Nanobody changes against the bacterial protease Prp

The binder covered a stretch of Prp, a bacterial ribosomal processing cysteine protease, where a largely nonpolar helix face met neighbouring strands and loops. Every structure and binding outcome here was computed, not measured.

Target: MIKVHLIKKDDQYISLEVVGHANYAEHGQDLVCAAVSAIVIGGFNAFNDSDIKSIELKEGYAFVEVDLNKGQEVLKVLEIQLKTLEESYPKYIKIK

Starting nanobody: QVQLQESGGGLVQPGGSLRLSCAASGSILGIFKMGWYRQAPGKQRELVAAITILGKTDYADSVKGRFTISRDNAKNTVYLQMNSLKPEDTAVYYCTASELFSGPQYWGQGTQVTVSS

Modelled complex:
């Protein structure tokens, strides 16, 4: 299962953390993992370097924290795309 | 499926240089890290260099200062510039690619690098 943790404060996006198994077995979940990977990789590439307070990618883990009022549109698109996946595949991805 | 196409291997004299290339194609949307492993006869496969889409690099101690990994994200291609080559660099060099949240690590077929006088 992919777990997404999105932190907001005062209607501002603060951070996004995505955690999942790199070795997880097949059947529908491979498609969700591939989709999440594409969403996260594309989204992380969309930030300006000056927007980033902290960023990390490793197998089964992605994290970004932005400076106040920075990277808001990128994080908004990421939230919408991940929620769209959750709606279709609620057994495989959860957002809190 | 990810296909990895390696090129640039060959025979070179000690002190010489080679540049390896590896192009990724197919279902590449999830690939966040690419790199090179090598295996000499009778030895275990070992990491040589890796680079992420964020530009973070990792090198084996034995190649630091001599080898440089780089990535062209637009072409989904990584390069390994190998300078000051030594006979102990002789090995089959394998391109690898890792997905962020799914699947095993992908491997190319390998390219032979031979350093000898």
């Amino acid at each position: 299962m992919i777990k997404v943790h999105l932190i907001k404060k005062d209607d501002q996006y603060i951070s996004l953390e995505v955690v999942g198994h790199a070795n997880y077995a097949e059947h529908g979940q491979d498609l969700v993992c591939a989709a999440v990977s594409a969403i996260v990789i594309g989204g992380f590439n969309a930030f300006n370097d000056s927007d980033i307070k902290s960023i990390e990618l490793k197998e089964g883990y992605a994290f970004v924290e932005v400076d106040l009022n920075k990277g808001q549109e990128v994080l908004k698109v990421l939230e919408i795309q991940l929620k769209t996946l959750e709606e279709s595949y609620p057994k495989y991805i959860k957002i809190k | 499926q990810v296909q990895l196409q390696e090129s640039g291997g060959g025979l070179v004299q000690p002190g010489g240089s080679l540049r390896l290339s590896c192009a990724a194609s197919g279902s590449i949307l999830g690939i966040f890290k690419m790199g090179w492993y090598r295996q000499a006869p009778g030895k275990q496969r070992e990491l040589v260099a890796a680079i992420t889409i964020l530009g973070k690099t990792d090198y084996a101690d034995s190649v630091k200062g001599r080898f440089t990994i780089s990535r062209d994200n637009a072409k989904n291609t990584v390069y390994l510039q190998m300078n000051s080559l030594k006979p102990e660099d002789t090995a089959v060099y394998y391109c690898t690619a890792s997905e962020l949240f799914s699947g095993p690590q992908y491997w190319g077929q390998g390219t032979q690098v031979t350093v000898s006088s």

Residues were numbered sequentially along each chain, without an antibody scheme. Each round changed the incumbent, the best design so far.

Round 1. Predicted engagement of the target by the I53->L variant waned. In CDR2, I53 had rested on target I41 and L57, but the variant could not be placed reliably. Leucine is equally greasy, so isoleucine's branching may have mattered.

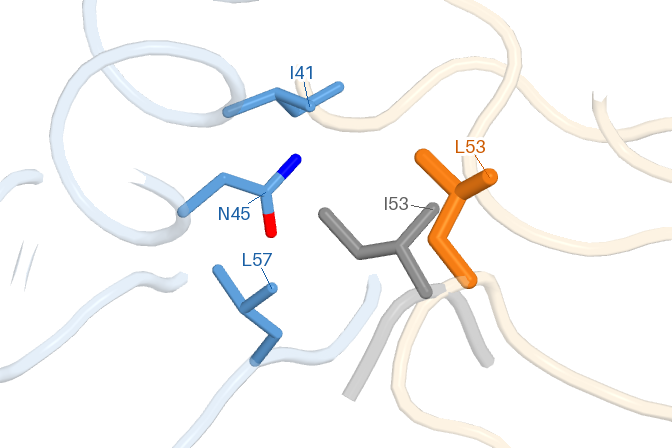
I53->L near target I41, N45 and L57, with the old side chain gray, the new one orange and target residues blue. Dashes in these pictures mark polar contacts in a single prediction; the discussion ignores those that don't recur across predictions.

Round 2. With L54->V and F101->V, the binder was expected to bind far less strongly. L54 had covered target I55 and L57, while F101 in CDR3 had nestled among V18, V19, C33, V36, V40 and Y61. No dependable pose emerged; either smaller side chain might have left nonpolar surface uncovered.

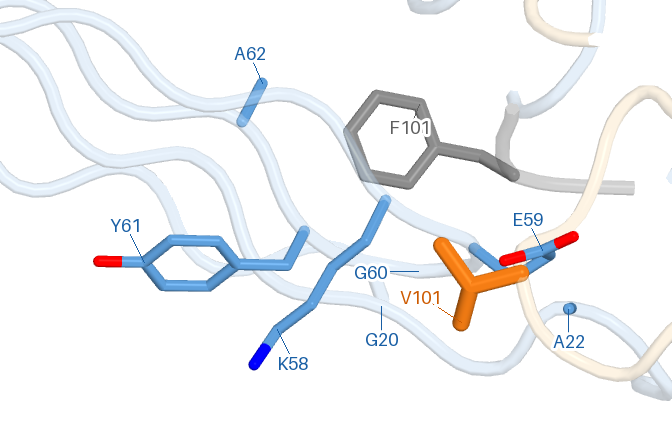
F101->V, overlaid on the earlier pose, near target G20, A22 and K58 to A62.

Round 3. F101->D with S102->Y versus the incumbent: far weaker in prediction. The pair put a charge in place of the buried ring and a bulky ring in place of the serine against target C33. Burying aspartate is costly, but the variant's placement was too uncertain to assign a cause.

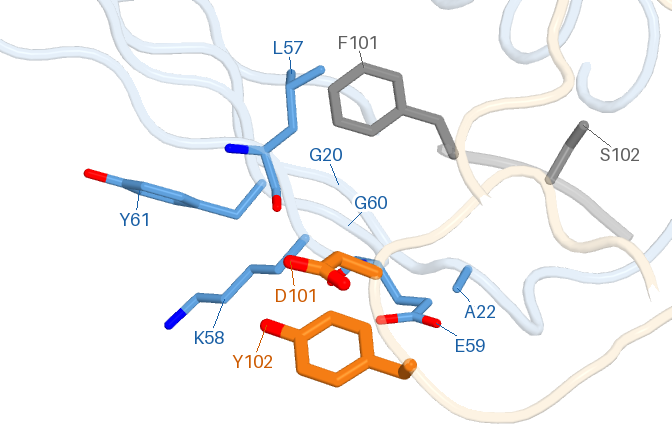
F101->D and S102->Y, overlaid on the earlier pose, near target G20, A22 and L57 to Y61.

Round 4. Put simply, P104->L made the modelled binder stick more tightly. The CDR3 proline had no lasting contact, whereas leucine lay against target Y24 and hydrogen-bonded to it through the backbone. Replacing proline frees a backbone NH and loosens the loop, either of which may have helped. This variant became the incumbent.

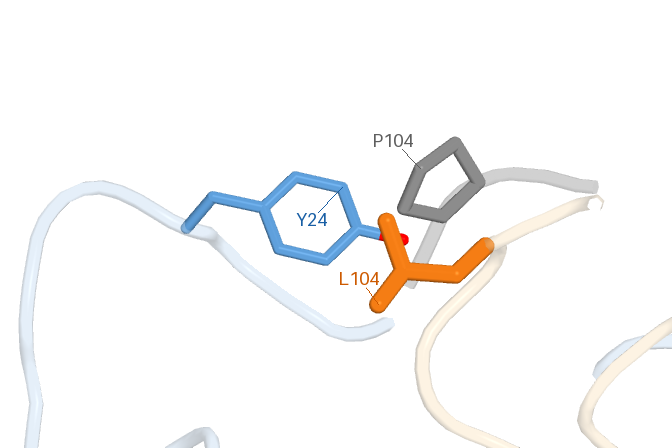
P104->L beside target Y24.

Round 5. Computed engagement by the G103->M variant stayed about the same. Glycine's backbone hydrogen bond to target Y24 gave way to methionine packing against E59, apparently an even trade. The change was not kept.

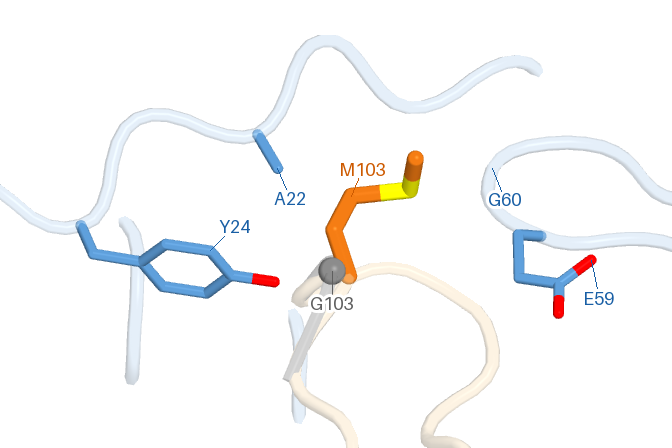
G103->M near target A22, Y24, E59 and G60.

Round 6. Given I31->S, the binder was predicted to bind far less strongly. Both residues only grazed target I41, but the salt bridge from binder K33 to target E59 disappeared. Isoleucine may have supported the shape of CDR1.

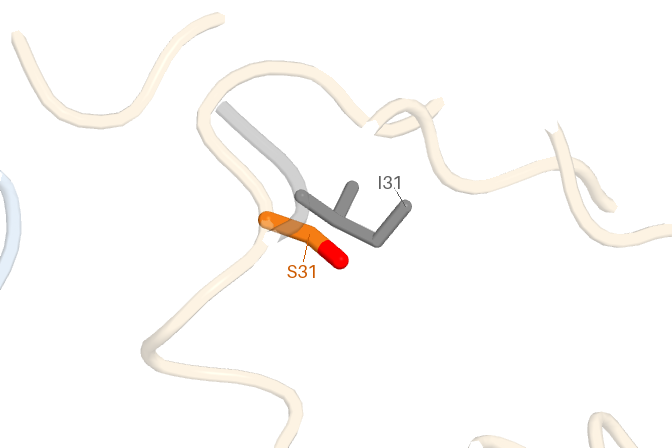
I31->S, with no target residue close enough to be drawn.

Round 7. G103->T compared with the incumbent: weaker, as modelled. Threonine gave up the bond to target Y24 and merely brushed H21 and A22. Binder F32, L100 and F101 lost contact with target I41, V40 and V19 respectively. Since methionine had been tolerated, branching near the backbone seemed a likelier problem than size.

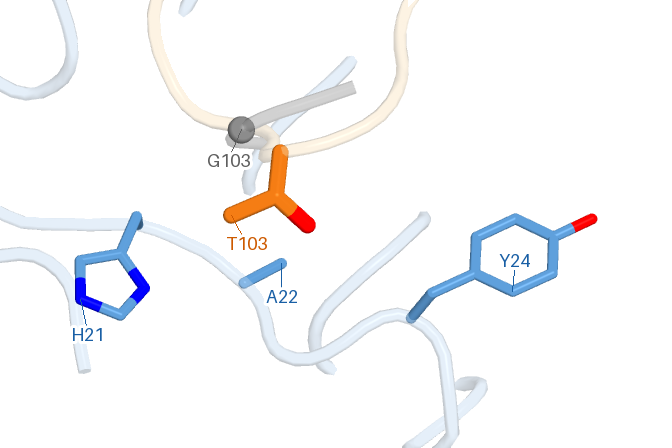
G103->T near target H21, A22 and Y24.

Round 8. In short, L54->I with L100->T loosened the predicted grip. Position 54 still covered target I55 and L57. T100 in CDR3 kept I41 and the backbone bond to G60 but no longer reached V40 or L57, plausibly because it was shorter and more polar. Binder L29 gained contact with target A38, while K33 lost its salt bridge; neither change was isolated.

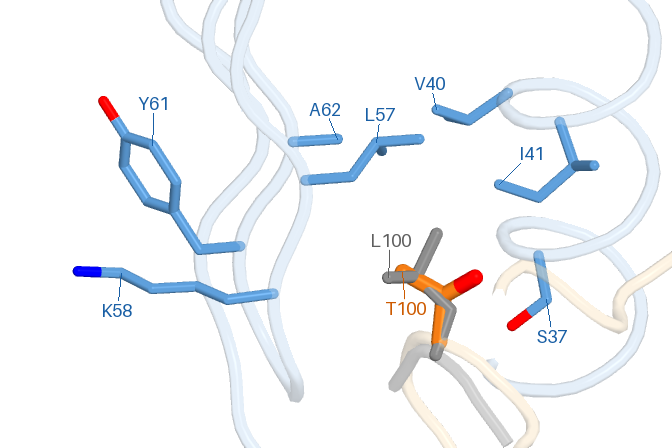
L100->T near target S37, V40, I41 and L57.

Round 9. Modelled engagement by the S102->F variant declined. Phenylalanine exchanged serine's backbone bond to target Y24 for packing on A22, D30, C33 and A34. However, binder L100 lost target V40, and F101 lost V19 and its backbone bond to S37, suggesting that the rigid ring had unseated its neighbours.

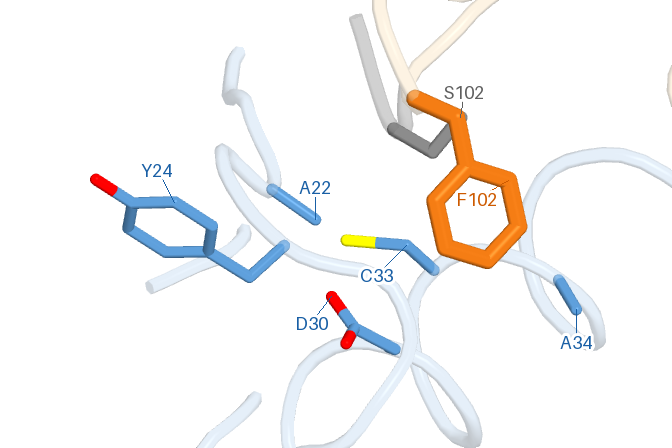
S102->F among target A22, Y24, D30, C33 and A34.

Round 10. Carrying I53->L and F101->T, the binder was expected to bind less strongly. L53 retained target I41 but lost L57. T101 kept the backbone bond to target S37 and added another hydrogen bond there, yet packed only against I2 and C33. Binder S98 gained contact with target E59. The lost ring plausibly mattered, though I53->L had already fared worse alone.

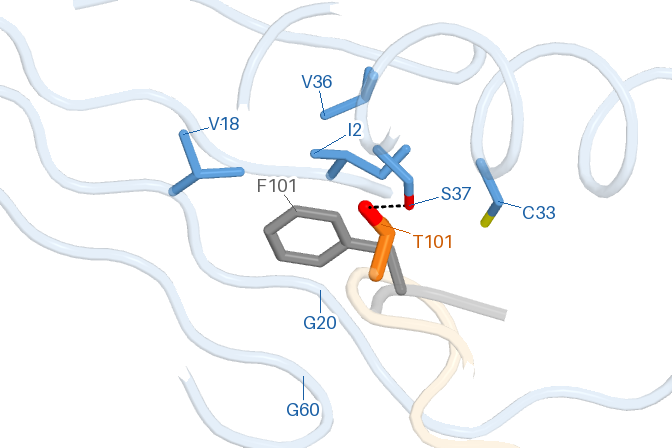
F101->T near target I2, V18, C33, V36 and S37.

Round 11. G30->T with T52->R against the incumbent: weaker by prediction. In CDR1, glycine had skimmed target S37 and I41, whereas threonine pressed on A34 and S37. In CDR2, arginine replaced a threonine without stable contacts, forming a salt bridge with target E56 and a hydrogen bond to the L57 backbone. These gains did not explain the result.

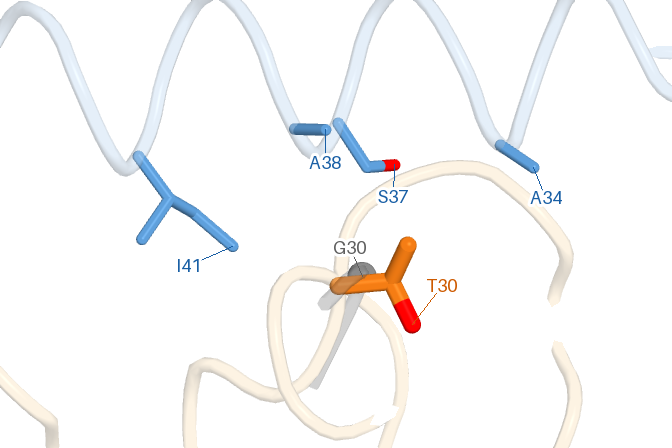
G30->T near target A34, S37, A38 and I41.

Round 12. Simply put, L29->F left the modelled binder sticking about as before. The CDR1 leucine had lightly touched target S37, A38 and I41, while phenylalanine settled against A34 and A38. Extra packing here apparently offered little, and L29 stayed.

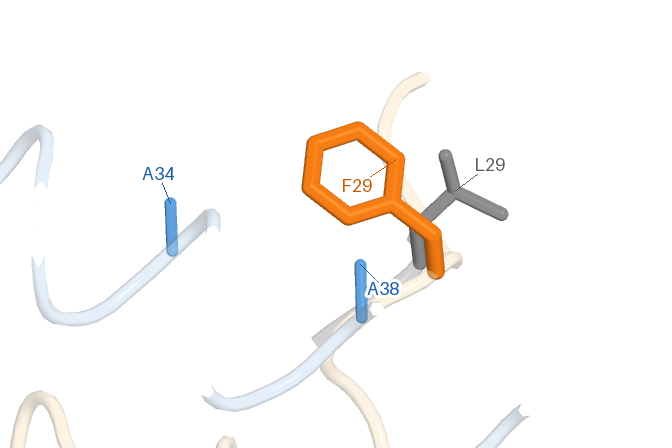
L29->F beside target A34 and A38.

Round 13. Predicted engagement by the variant with S102->M and G103->M intensified. Both positions surrendered backbone bonds to target Y24; M102 instead lay on G28, C33 and A34, and M103 on H21, E59 and G60. Binder E99 gained a hydrogen bond to target S37 and F101 reached A62, although F32 lost I41. G103->M alone had been neutral, pointing to M102 or the combination, perhaps because flexible chains could follow the surface. This became the incumbent.

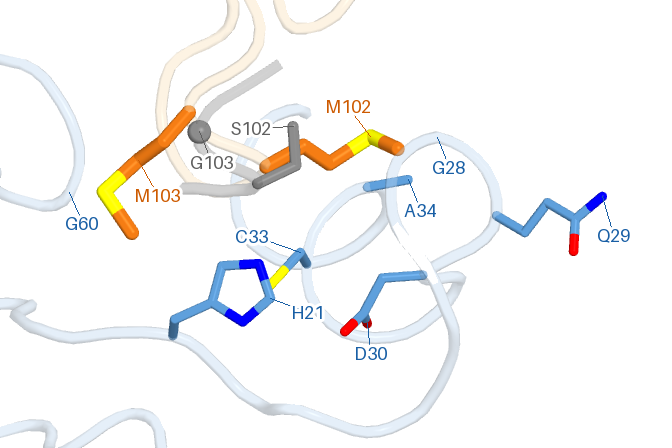
S102->M and G103->M near target H21, G28, C33, A34 and G60.

Round 14. After M102->A and M103->N, the binder was computed to bind less strongly. Alanine scarcely reached target C33, and asparagine traded methionine's packing for a hydrogen bond to N23. The links from binder E99, L100 and F101 to target S37, V40 and A62 respectively vanished, suggesting that the methionines had helped seat the whole loop.

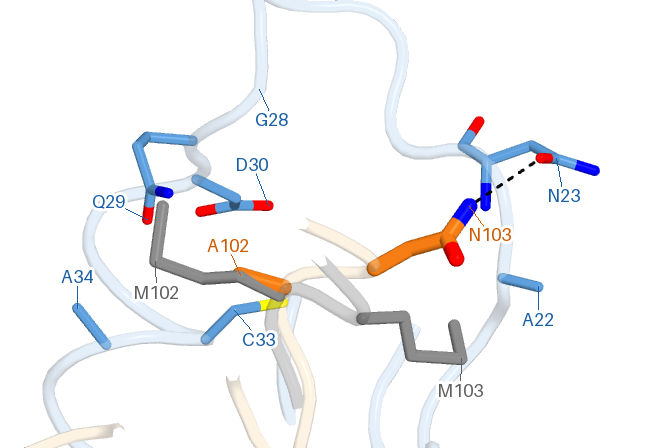
M102->A and M103->N near target N23, G28, C33 and A34.

Round 15. L100->N versus the incumbent: far weaker in the model. Asparagine retained target I41 and the G60 backbone bond and added a hydrogen bond to the K58 backbone, but lost V40 and L57. As with threonine, a polar side chain seemed ill suited to this greasy patch.

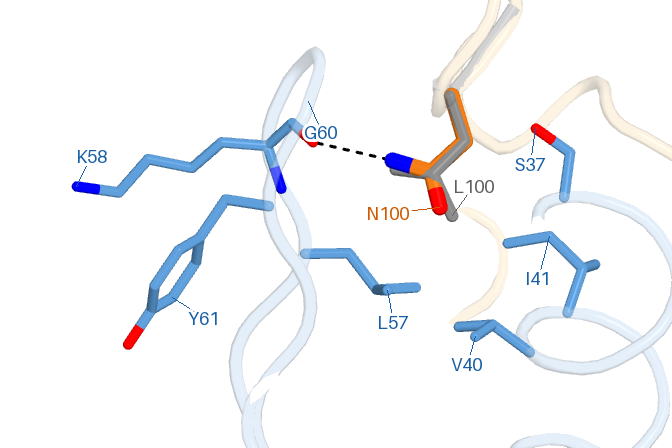
L100->N near target V40, I41, L57, K58 and G60.

Round 16. Put plainly, F32->K with M102->F made the predicted grip far looser. F32 in CDR1 had lain along target L57, K58 and E59, and M102 against G28, C33 and A34. The variant had no trustworthy pose. Lysine near target K58 might have been repelled, and phenylalanine at binder position 102 had fared poorly before, but their shares could not be separated.

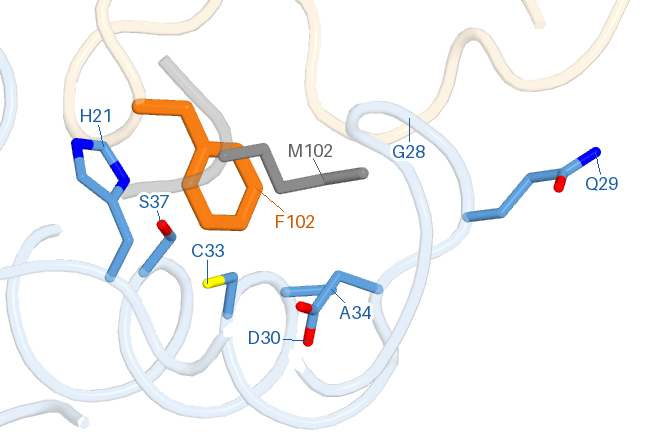
M102->F near target H21, G28, C33, A34 and S37.

Round 17. Computed engagement by the variant with G30->D and F101->P fell sharply, and its placement was uncertain. Aspartate added charge where glycine had skimmed the target helix. Proline removed both the buried ring and a backbone NH at the position bonded to target S37. Either change could have contributed.

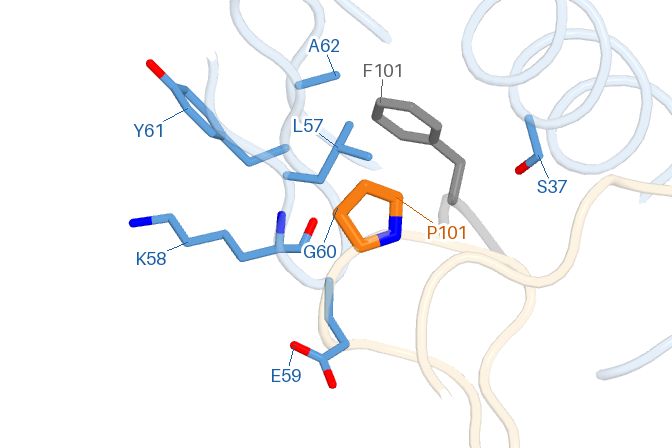
F101->P, overlaid on the earlier pose, near target S37 and L57 to A62.

The best design came from round 13 and carried P104->L, S102->M and G103->M. It was predicted to bind far better than the start, with moderate confidence in its interface. Its L104 rested on target H27 rather than Y24.

Final nanobody: QVQLQESGGGLVQPGGSLRLSCAASGSILGIFKMGWYRQAPGKQRELVAAITILGKTDYADSVKGRFTISRDNAKNTVYLQMNSLKPEDTAVYYCTASELFMMLQYWGQGTQVTVSS

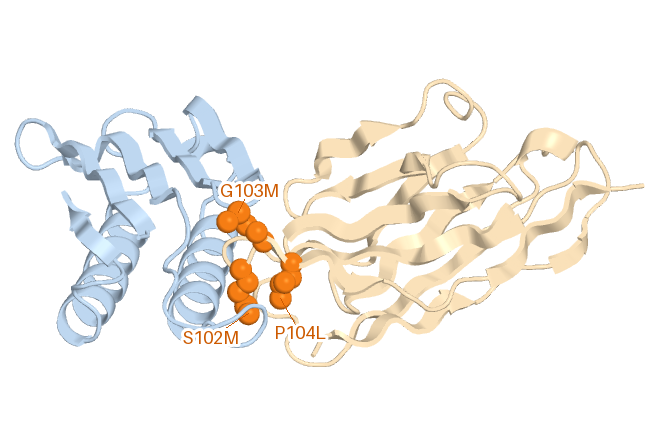
The final complex, with the target pale blue, the binder pale orange and side chains differing from the start as orange spheres.

The predictions favored a nonpolar CDR3 pressed between the target's helix and strands. At its core were binder L100, covering target V40, I41 and L57, and aromatic F101, lying among V18, V19, C33, V36 and Y61, with their backbones bonded to target G60 and S37. Flexible methionines at binder positions 102 and 103 and leucine at 104 extended that cover. Around them, the favored design retained I31, the K33 salt bridge to target E59, and hydrophobic F32, I53 and L54 around target L57.

The models disfavored polar residues at binder position 100, serine at 31, leucine at 53, phenylalanine at 102 and threonine at 103. Every replacement of F101 also fared worse, though always alongside another change. Added hydrogen bonds did not make up for lost nonpolar packing in the predictions for this core.